# A minibinder against Branchiostoma peptidoglycan recognition protein 3

The surface the binder covered on Branchiostoma peptidoglycan recognition protein 3 was built mostly from loops, together with a helical stretch and a strand histidine. It mixed tyrosines and charged side chains with small residues such as glycine, alanine and serine.

Target sequence, possibly a single domain of the protein: GSQRWRSDGRCGPNYPAPDANPGECNPHAVDHCCSEWGWCGRETSHCTCSSCVDYSAGSSGTCPRIVSKSEWGSRATNYNVFLSLPVPKVVIHHSAGATCSTQSSCSLQVRNIQNYHMDGRGYSDIGYNFLVGNDGNVYEGRGWDRRGAHALNVNTESIGICFMGDFTSQKPTASAIAAAKSLISCGVSLGKIRSGYSLYGHRDVGSTACPGNLLYDDIKSWGRYVGAAAHHHHHH

Starting binder, 73 residues: MPRRNDDDDETEEGQVRNYERFVEFLRRRARPGRRPTARDRGLAVGAAAFKADNPRLFRDFPPEREAFLDRLR

Computed backbone of the complex, before any changes:
Amino acid sequence: GSQRWRSDGRCGPNYPAPDANPGECNPHAVDHCCSEWGWCGRETSHCTCSSCVDYSAGSSGTCPRIVSKSEWGSRATNYNVFLSLPVPKVVIHHSAGATCSTQSSCSLQVRNIQNYHMDGRGYSDIGYNFLVGNDGNVYEGRGWDRRGAHALNVNTESIGICFMGDFTSQKPTASAIAAAKSLISCGVSLGKIRSGYSLYGHRDVGSTACPGNLLYDDIKSWGRYVGAAAHHHHHH
Amino acid sequence: MPRRNDDDDETEEGQVRNYERFVEFLRRRARPGRRPTARDRGLAVGAAAFKADNPRLFRDFPPEREAFLDRLR
């Protein structure tokens, strides 16, 4: 099954959902928080403890604002291939295209990338799980739960995050970098990304110039970066 | 395009083949008598960005096969 939550109101690592991942709580239900005791509920004891998880959509608490598919004007998609969560890897990309510095111009860039991926590459949706603009906003791609099409051989075990622009000879804005870091922290808090995840640039796991030299140099200073070890797949 | 299997794009040969098919699709949209749309421009920009990021995959790709993309961008 594709559902991320159980019908019995249980949640957490001891209560698998129909998709076999740890059970969540329905983000649109009144009882959208998972307590430390593995129950979905709406009370302070479900939502605000250190091990509690609030699944409500558009949360302004621990997660950055994510501009939704409907907000940026996504095409209709019907893609339901799910990840095994939490994933162990995060892969950073750039689009190698134009930058954007407003929600309007970034929304256009996301639509252009989606069109290229769907019409040009034959994908079922935009390939990235999330995108980040130089406006400091995060844009919803395939989201947390669905397998991306962003990095050869690692799509089944990773979240792909794409900075929109060509970052070979310039860095993304500080707000874009902060948004990506906040998104990753959010993913760990939601149980989408392992707390001990490994961070890569696309070039660490494939034959590509992505994510551009200056962005790549920046991510090497991020706490979970392991790019030097990523060359192991080519040690044959 | 019919139902897609994303796994077909997980090989380098498949990526080049899909790029070749897509460039030919775009050539037909650049034909005389047809006015390119803003969506055509976005597609052409996306294709060019992918190739620019993957020079090894395309080192033997004849540049004349895609020179027309400048007319769409």

All structures and all gains or losses in binding were computed, and none was checked by experiment. A script chose the swaps, and each variant was built on the best design so far, the incumbent, and compared with it. The starting design was the first incumbent, and it had no reliable modelled placement on the target.

## E10→D

This swap shortened an acidic side chain in the binder's first helix. With the starting pose uncertain, E10 had no assignable partner. The predicted verdict was neutral for binding, and the starting design stayed. D10 only grazed target L152, so removing a methylene while keeping the charge seemed to offer little new.

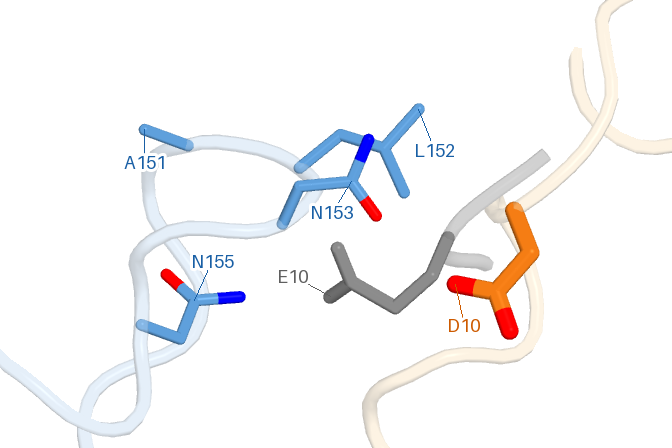
E10→D near target A151, L152, N153 and N155, with the old side chain in gray, the new one in orange and target residues in blue. Each close-up shows one of several predicted models, with close polar atoms joined by dashes; the text goes by what most predictions agree on, which may be fewer bonds.

## D53→Y

Binder D53, in the third helix and likewise without known partners, became a large aromatic residue. The prediction was a poorer binder than the incumbent, and the swap was dropped. The variant also lacked a trustworthy pose, leaving no contacts to explain the decline.

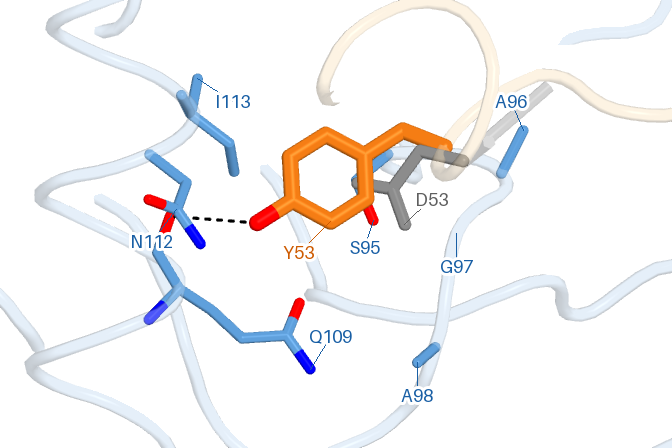
D53→Y, with the old binder laid onto the new pose, near target S95, A96, G97, Q109 and N112.

## D53→L

The same aspartate, its contacts still undefined, became leucine, which is similarly branched but nonpolar. Benchmarked against the incumbent, this variant ranked lower for predicted binding and was discarded. Again no dependable pose emerged. Both replacements had removed a carboxylate, hinting that the group mattered, though neither model could show how.

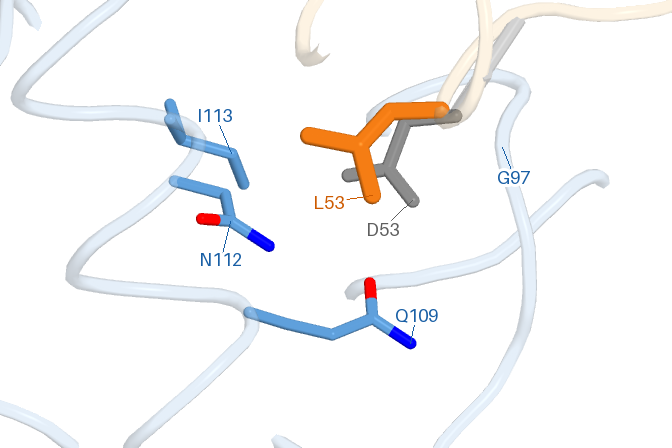
D53→L, with the old binder laid onto the new pose, near target G97, Q109, N112 and I113.

## F22→L

In the binder's second helix, F22 gave way to a smaller hydrophobic residue. The phenylalanine had no established contacts. The variant was predicted to bind far better and became the incumbent. The binder now had a defined pose, with L22 resting against target Y116 and G120. Glycine lets a partner come close to the backbone, and leucine may have fitted there more easily than a rigid ring. Without a reliable earlier pose, however, an effect on the binder's own packing was also possible.

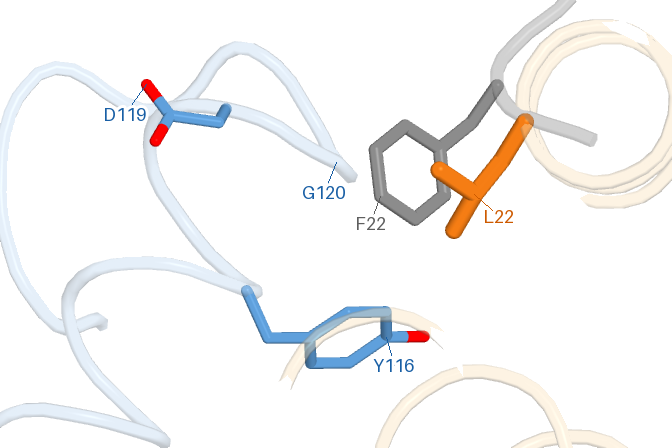
F22→L beside target Y116, D119 and G120.

## F50→Q

Binder F50, in the third helix, lay against target R121 before being replaced with glutamine. The computed verdict was stabilizing for binding, and Q50 was carried forward alongside L22. The glutamine formed a hydrogen bond with target Y116. A tyrosine offers a hydroxyl as well as a ring, and supplying a polar partner, which phenylalanine could not be, plausibly helped in this background.

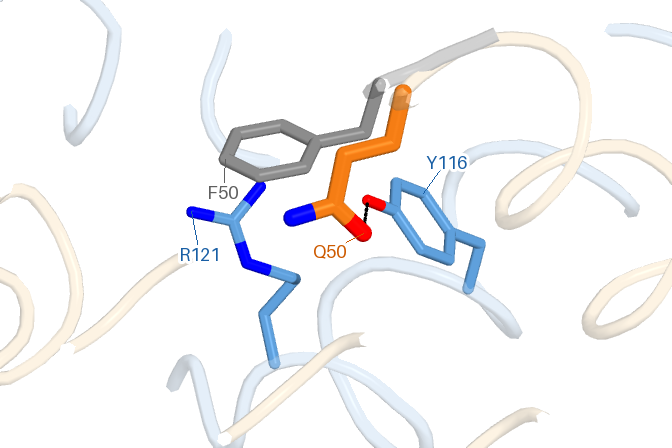
F50→Q beside target Y116 and R121.

## N18→D

Binder N18, in the second helix, was hydrogen-bonded to the backbone of target G120. Aspartate kept its shape but added a negative charge. The models indicated a poorer binder than the incumbent, so N18 stayed. D18 held no lasting contact with the target. The asparagine had probably donated its hydrogen bond to a backbone carbonyl, something a charged carboxylate cannot do.

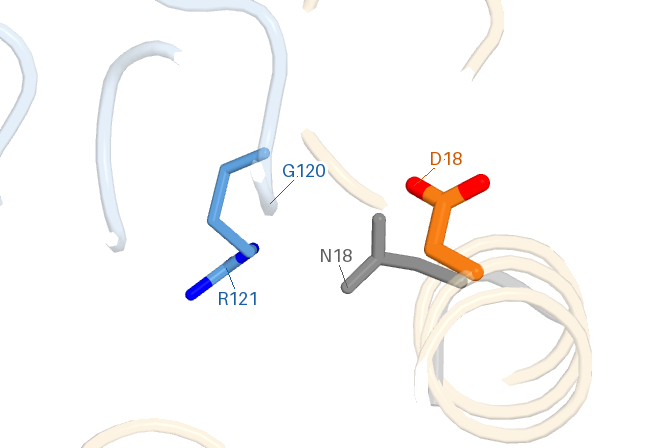
N18→D near target G120 and R121.

## R39→Y

Binder R39, in the third helix, leaned on target D119 and formed a salt bridge with it. Set against the incumbent, the tyrosine variant ranked higher for predicted binding and took its place, now carrying L22, Y39 and Q50.

Y39 engaged D119 through a hydrogen bond and laid its ring against target N115. Elsewhere, binder E10 gained packing on target Y123, while binder L43 lost its contact with D119. Salt bridges near solvent often contribute little, so a stiffer side chain offering both packing and a hydrogen bond may have been the better trade, although the other adjustments could have contributed.

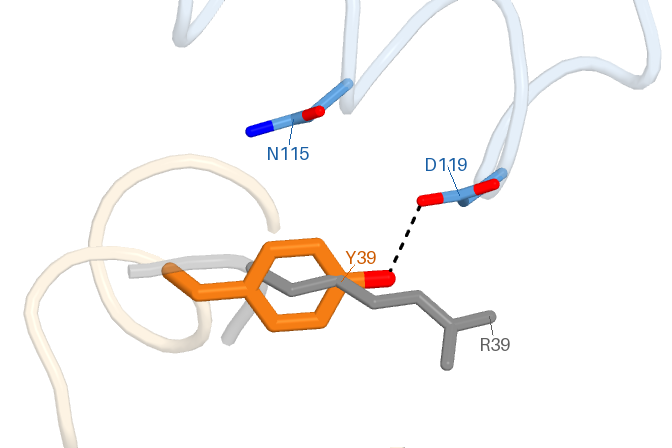
R39→Y beside target N115 and D119.

## D40→E

The neighboring binder residue, D40, had no persistent contact with the target and was lengthened to glutamate. The variant was expected to bind about equally, and the incumbent stayed. E40 found no steady partner either. The pose did move: binder D8 settled against target Y123 and hydrogen-bonded to the backbone and side chain of S124, while binder L22 came away from target G120. Position 40 appeared peripheral, and its contacts did not explain the movement.

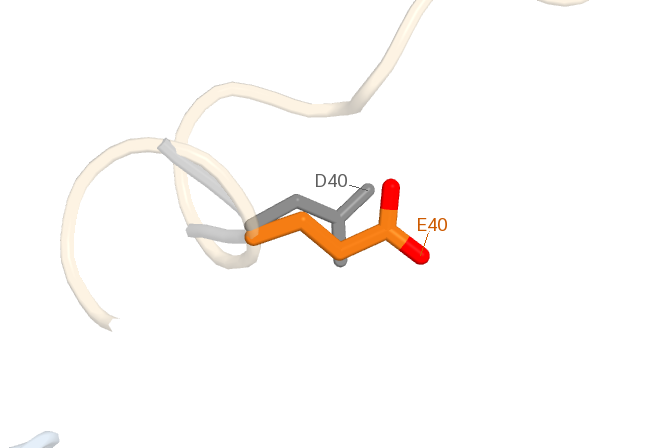
D40→E, with no target residue near enough to be drawn.

## Q50→N

Binder Q50 hydrogen-bonded to target Y116 and by now also rested on R121. Asparagine kept the amide on a shorter side chain. The predicted verdict was neutral for binding, and Q50 was retained.

N50 only brushed Y116 and R121. Meanwhile, binder N5 made a backbone-to-backbone hydrogen bond with target G122, and binder N54 hydrogen-bonded to target T208. These may have offset the shorter reach, or the glutamine's bond may have been worth little in this design.

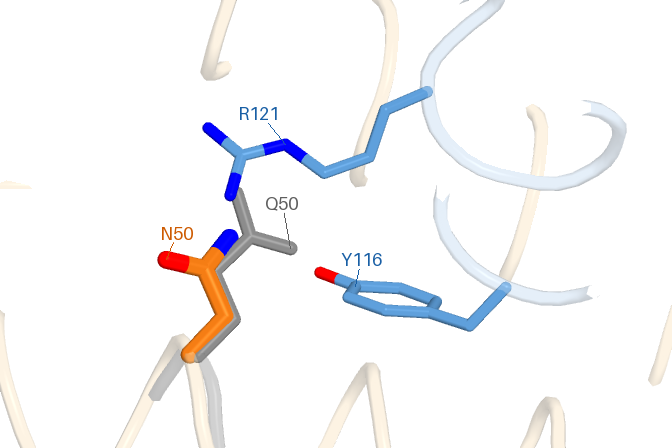
Q50→N near target Y116 and R121.

## D53→V

In the incumbent's pose, binder D53 hydrogen-bonded to target H94 and sat against C210. It also made a backbone hydrogen bond to T208 and a backbone-to-backbone one with A209. With valine in its place, the prediction was a far poorer binder, and the swap was rejected.

The variant could no longer be placed reliably. Valine has no polar side-chain atom to offer the histidine, and its branching near the backbone is unfavorable in helices. Either could have disturbed what looked like an anchor point.

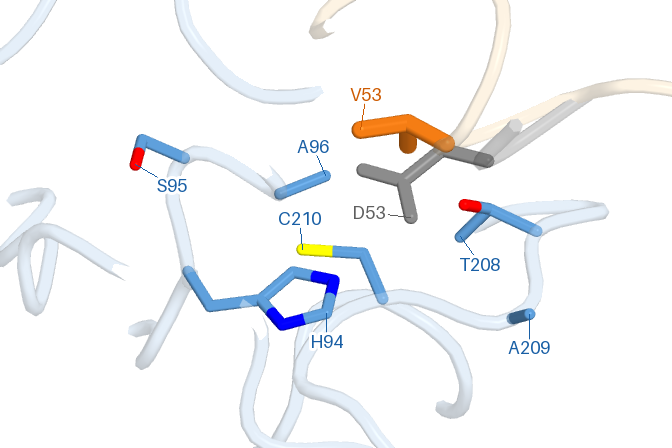
D53→V near target H94, S95, A96, T208, A209 and C210.

## D6→E

Binder D6, in the first helix, packed against target Y123 and A149, hydrogen-bonded to both the backbone and side chain of S124, and formed a salt bridge with R142. Compared with the incumbent, the glutamate variant ranked lower for predicted binding and was not kept.

E6 preserved the salt bridge, the Y123 contact and the bond to the S124 backbone. It lost A149 and the serine side chain, and binder E10 slipped off Y123. Because the charge was unchanged, the likely cause was geometry: the shorter aspartate placed its carboxylate more precisely among these partners.

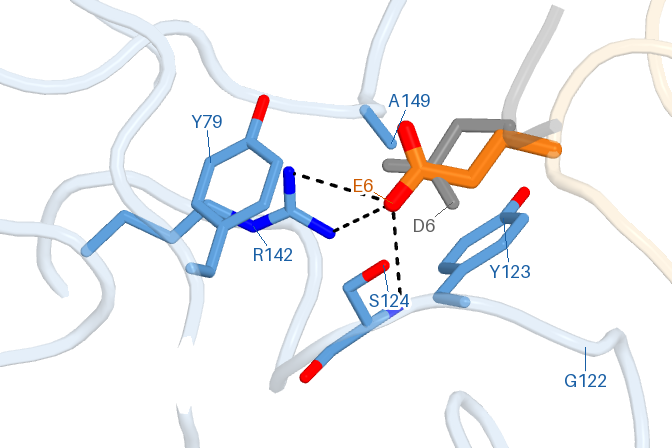
D6→E among target Y79, G122, Y123, S124, R142 and A149.

## D53→Y with L22, Y39 and Q50

Tyrosine was now tried at binder position 53 in the incumbent, where the aspartate engaged target H94, T208, A209 and C210. The variant was predicted to bind far worse, and D53 remained. No credible pose survived. Tyrosine can hydrogen-bond, but its hydroxyl sits at the end of a bulky, uncharged ring, probably a poor substitute for a compact carboxylate.

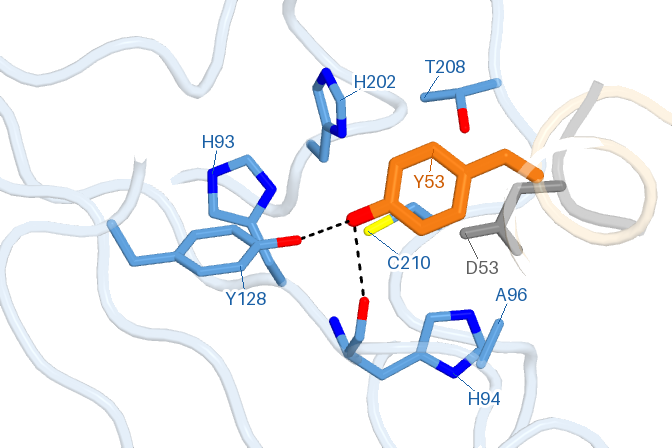
D53→Y near target H93, H94, A96, Y128, H202, T208 and C210.

## A49→V

Binder A49, a helical turn before D53, touched target A96 and was enlarged to valine. The computed verdict was strongly destabilizing for binding, so alanine stayed.

V49 still touched A96. Farther away, binder D9 gained a salt bridge with target R121 and a hydrogen bond to Y123, while binder E10 lost its packing on Y123. These contacts did not account for so large a drop. Valine may have crowded a close approach to the target loop or strained the binder's helix.

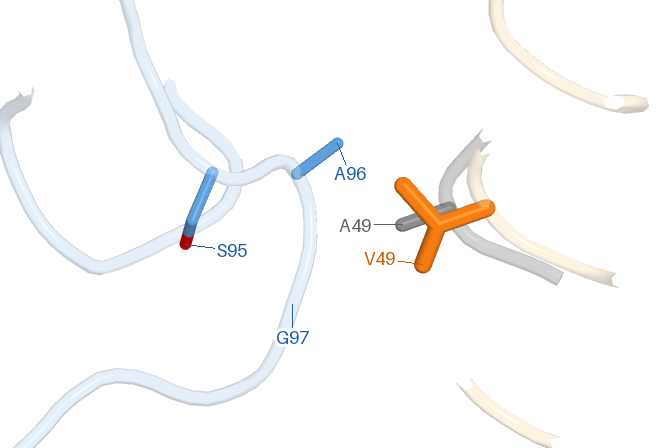
A49→V beside target S95, A96 and G97.

## Q50→F

This swap restored the original phenylalanine in place of binder Q50, which hydrogen-bonded to target Y116 and lay against R121. The models put the variant on par with the incumbent, which was retained.

F50 kept the R121 packing without the hydrogen bond. Binder D7 gained contact with target Y123 and bonds to the backbone and side chain of S124, while binder E10 left Y123. Glutamine's earlier advantage thus did not recur with Y39 present. Together with the asparagine result, this suggested that position 50 had become tolerant, perhaps because other contacts could compensate.

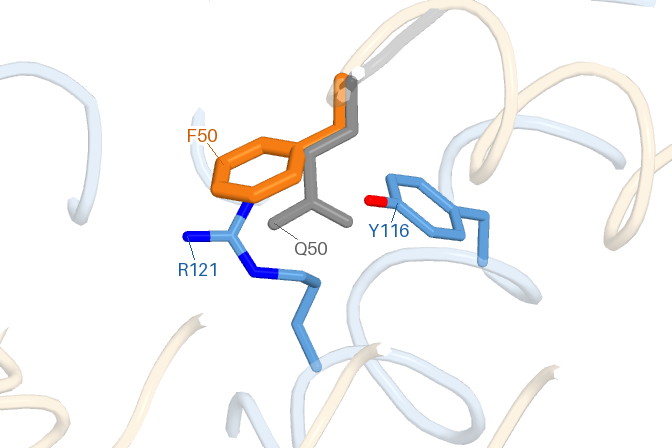
Q50→F beside target Y116 and R121.

## D53→M

Flexible, nonpolar methionine replaced binder D53, the partner of target H94, T208, A209 and C210. Against the incumbent, the variant ranked far lower for predicted binding and was set aside.

M53 kept the backbone bond with A209 and packed against target S95 and A96, but the contacts with H94, T208 and C210 disappeared. Nonpolar packing apparently could not replace the polar network. Tyrosine, leucine, valine and methionine differ widely in shape, so their shared lack of a short acidic side chain was the simplest explanation for their lower rankings.

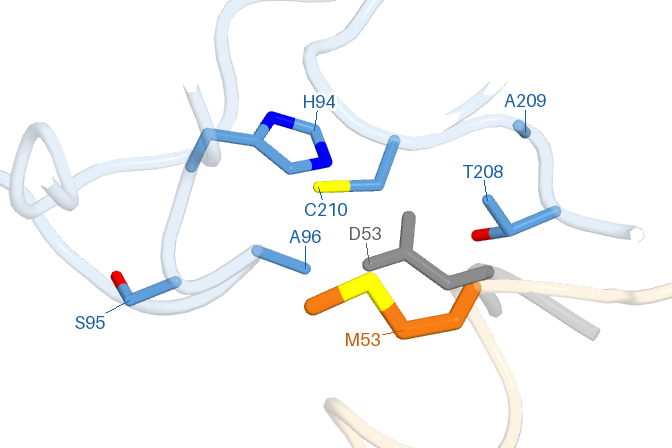
D53→M near target H94, S95, A96, T208, A209 and C210.

## The resulting design

The best design carried F22→L/R39→Y/F50→Q. It was predicted to bind far better than the start, and its interface was modelled with confidence.

Final sequence: MPRRNDDDDETEEGQVRNYERLVEFLRRRARPGRRPTAYDRGLAVGAAAQKADNPRLFRDFPPEREAFLDRLR

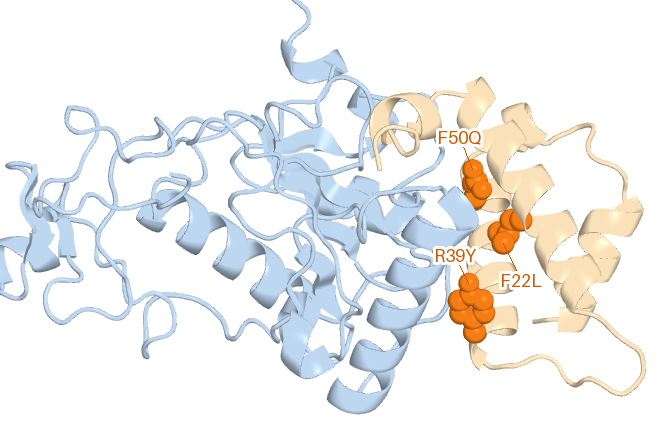
The whole final complex, with the target in pale blue, the binder in pale orange and side chains that differ from the start as orange spheres.

## What the target wants from a binder

At target H94 and the T208–C210 loop, the predictions favored aspartate at binder position 53, with a small alanine at 49 facing target A96. Hydrophobic or aromatic replacements at 53 and valine at 49 were the swaps most worth avoiding.

Along target N115–R121, they favored leucine over phenylalanine at binder position 22, and tyrosine over arginine at 39. Position 18 did better with a neutral amide than an acid, and in the final model it bonded to the backbone of target R121. Glutamine at 50 was a reasonable choice, though asparagine and phenylalanine ranked alike in the final background. Binder L43 and the backbone of G46 also met target Y116, but neither was varied.

Around target Y123, S124 and R142, the predictions favored aspartate over the longer glutamate at binder position 6. Binder D9 and E10 added packing on Y123, and E10 also bonded to target N155, although its only swap was tested before the pose was defined. Binder position 40 accepted either acid. Overall, the models favored side chains of well-matched length and hydrogen-bonding ability, and keeping a salt bridge was not enough to keep predicted binding.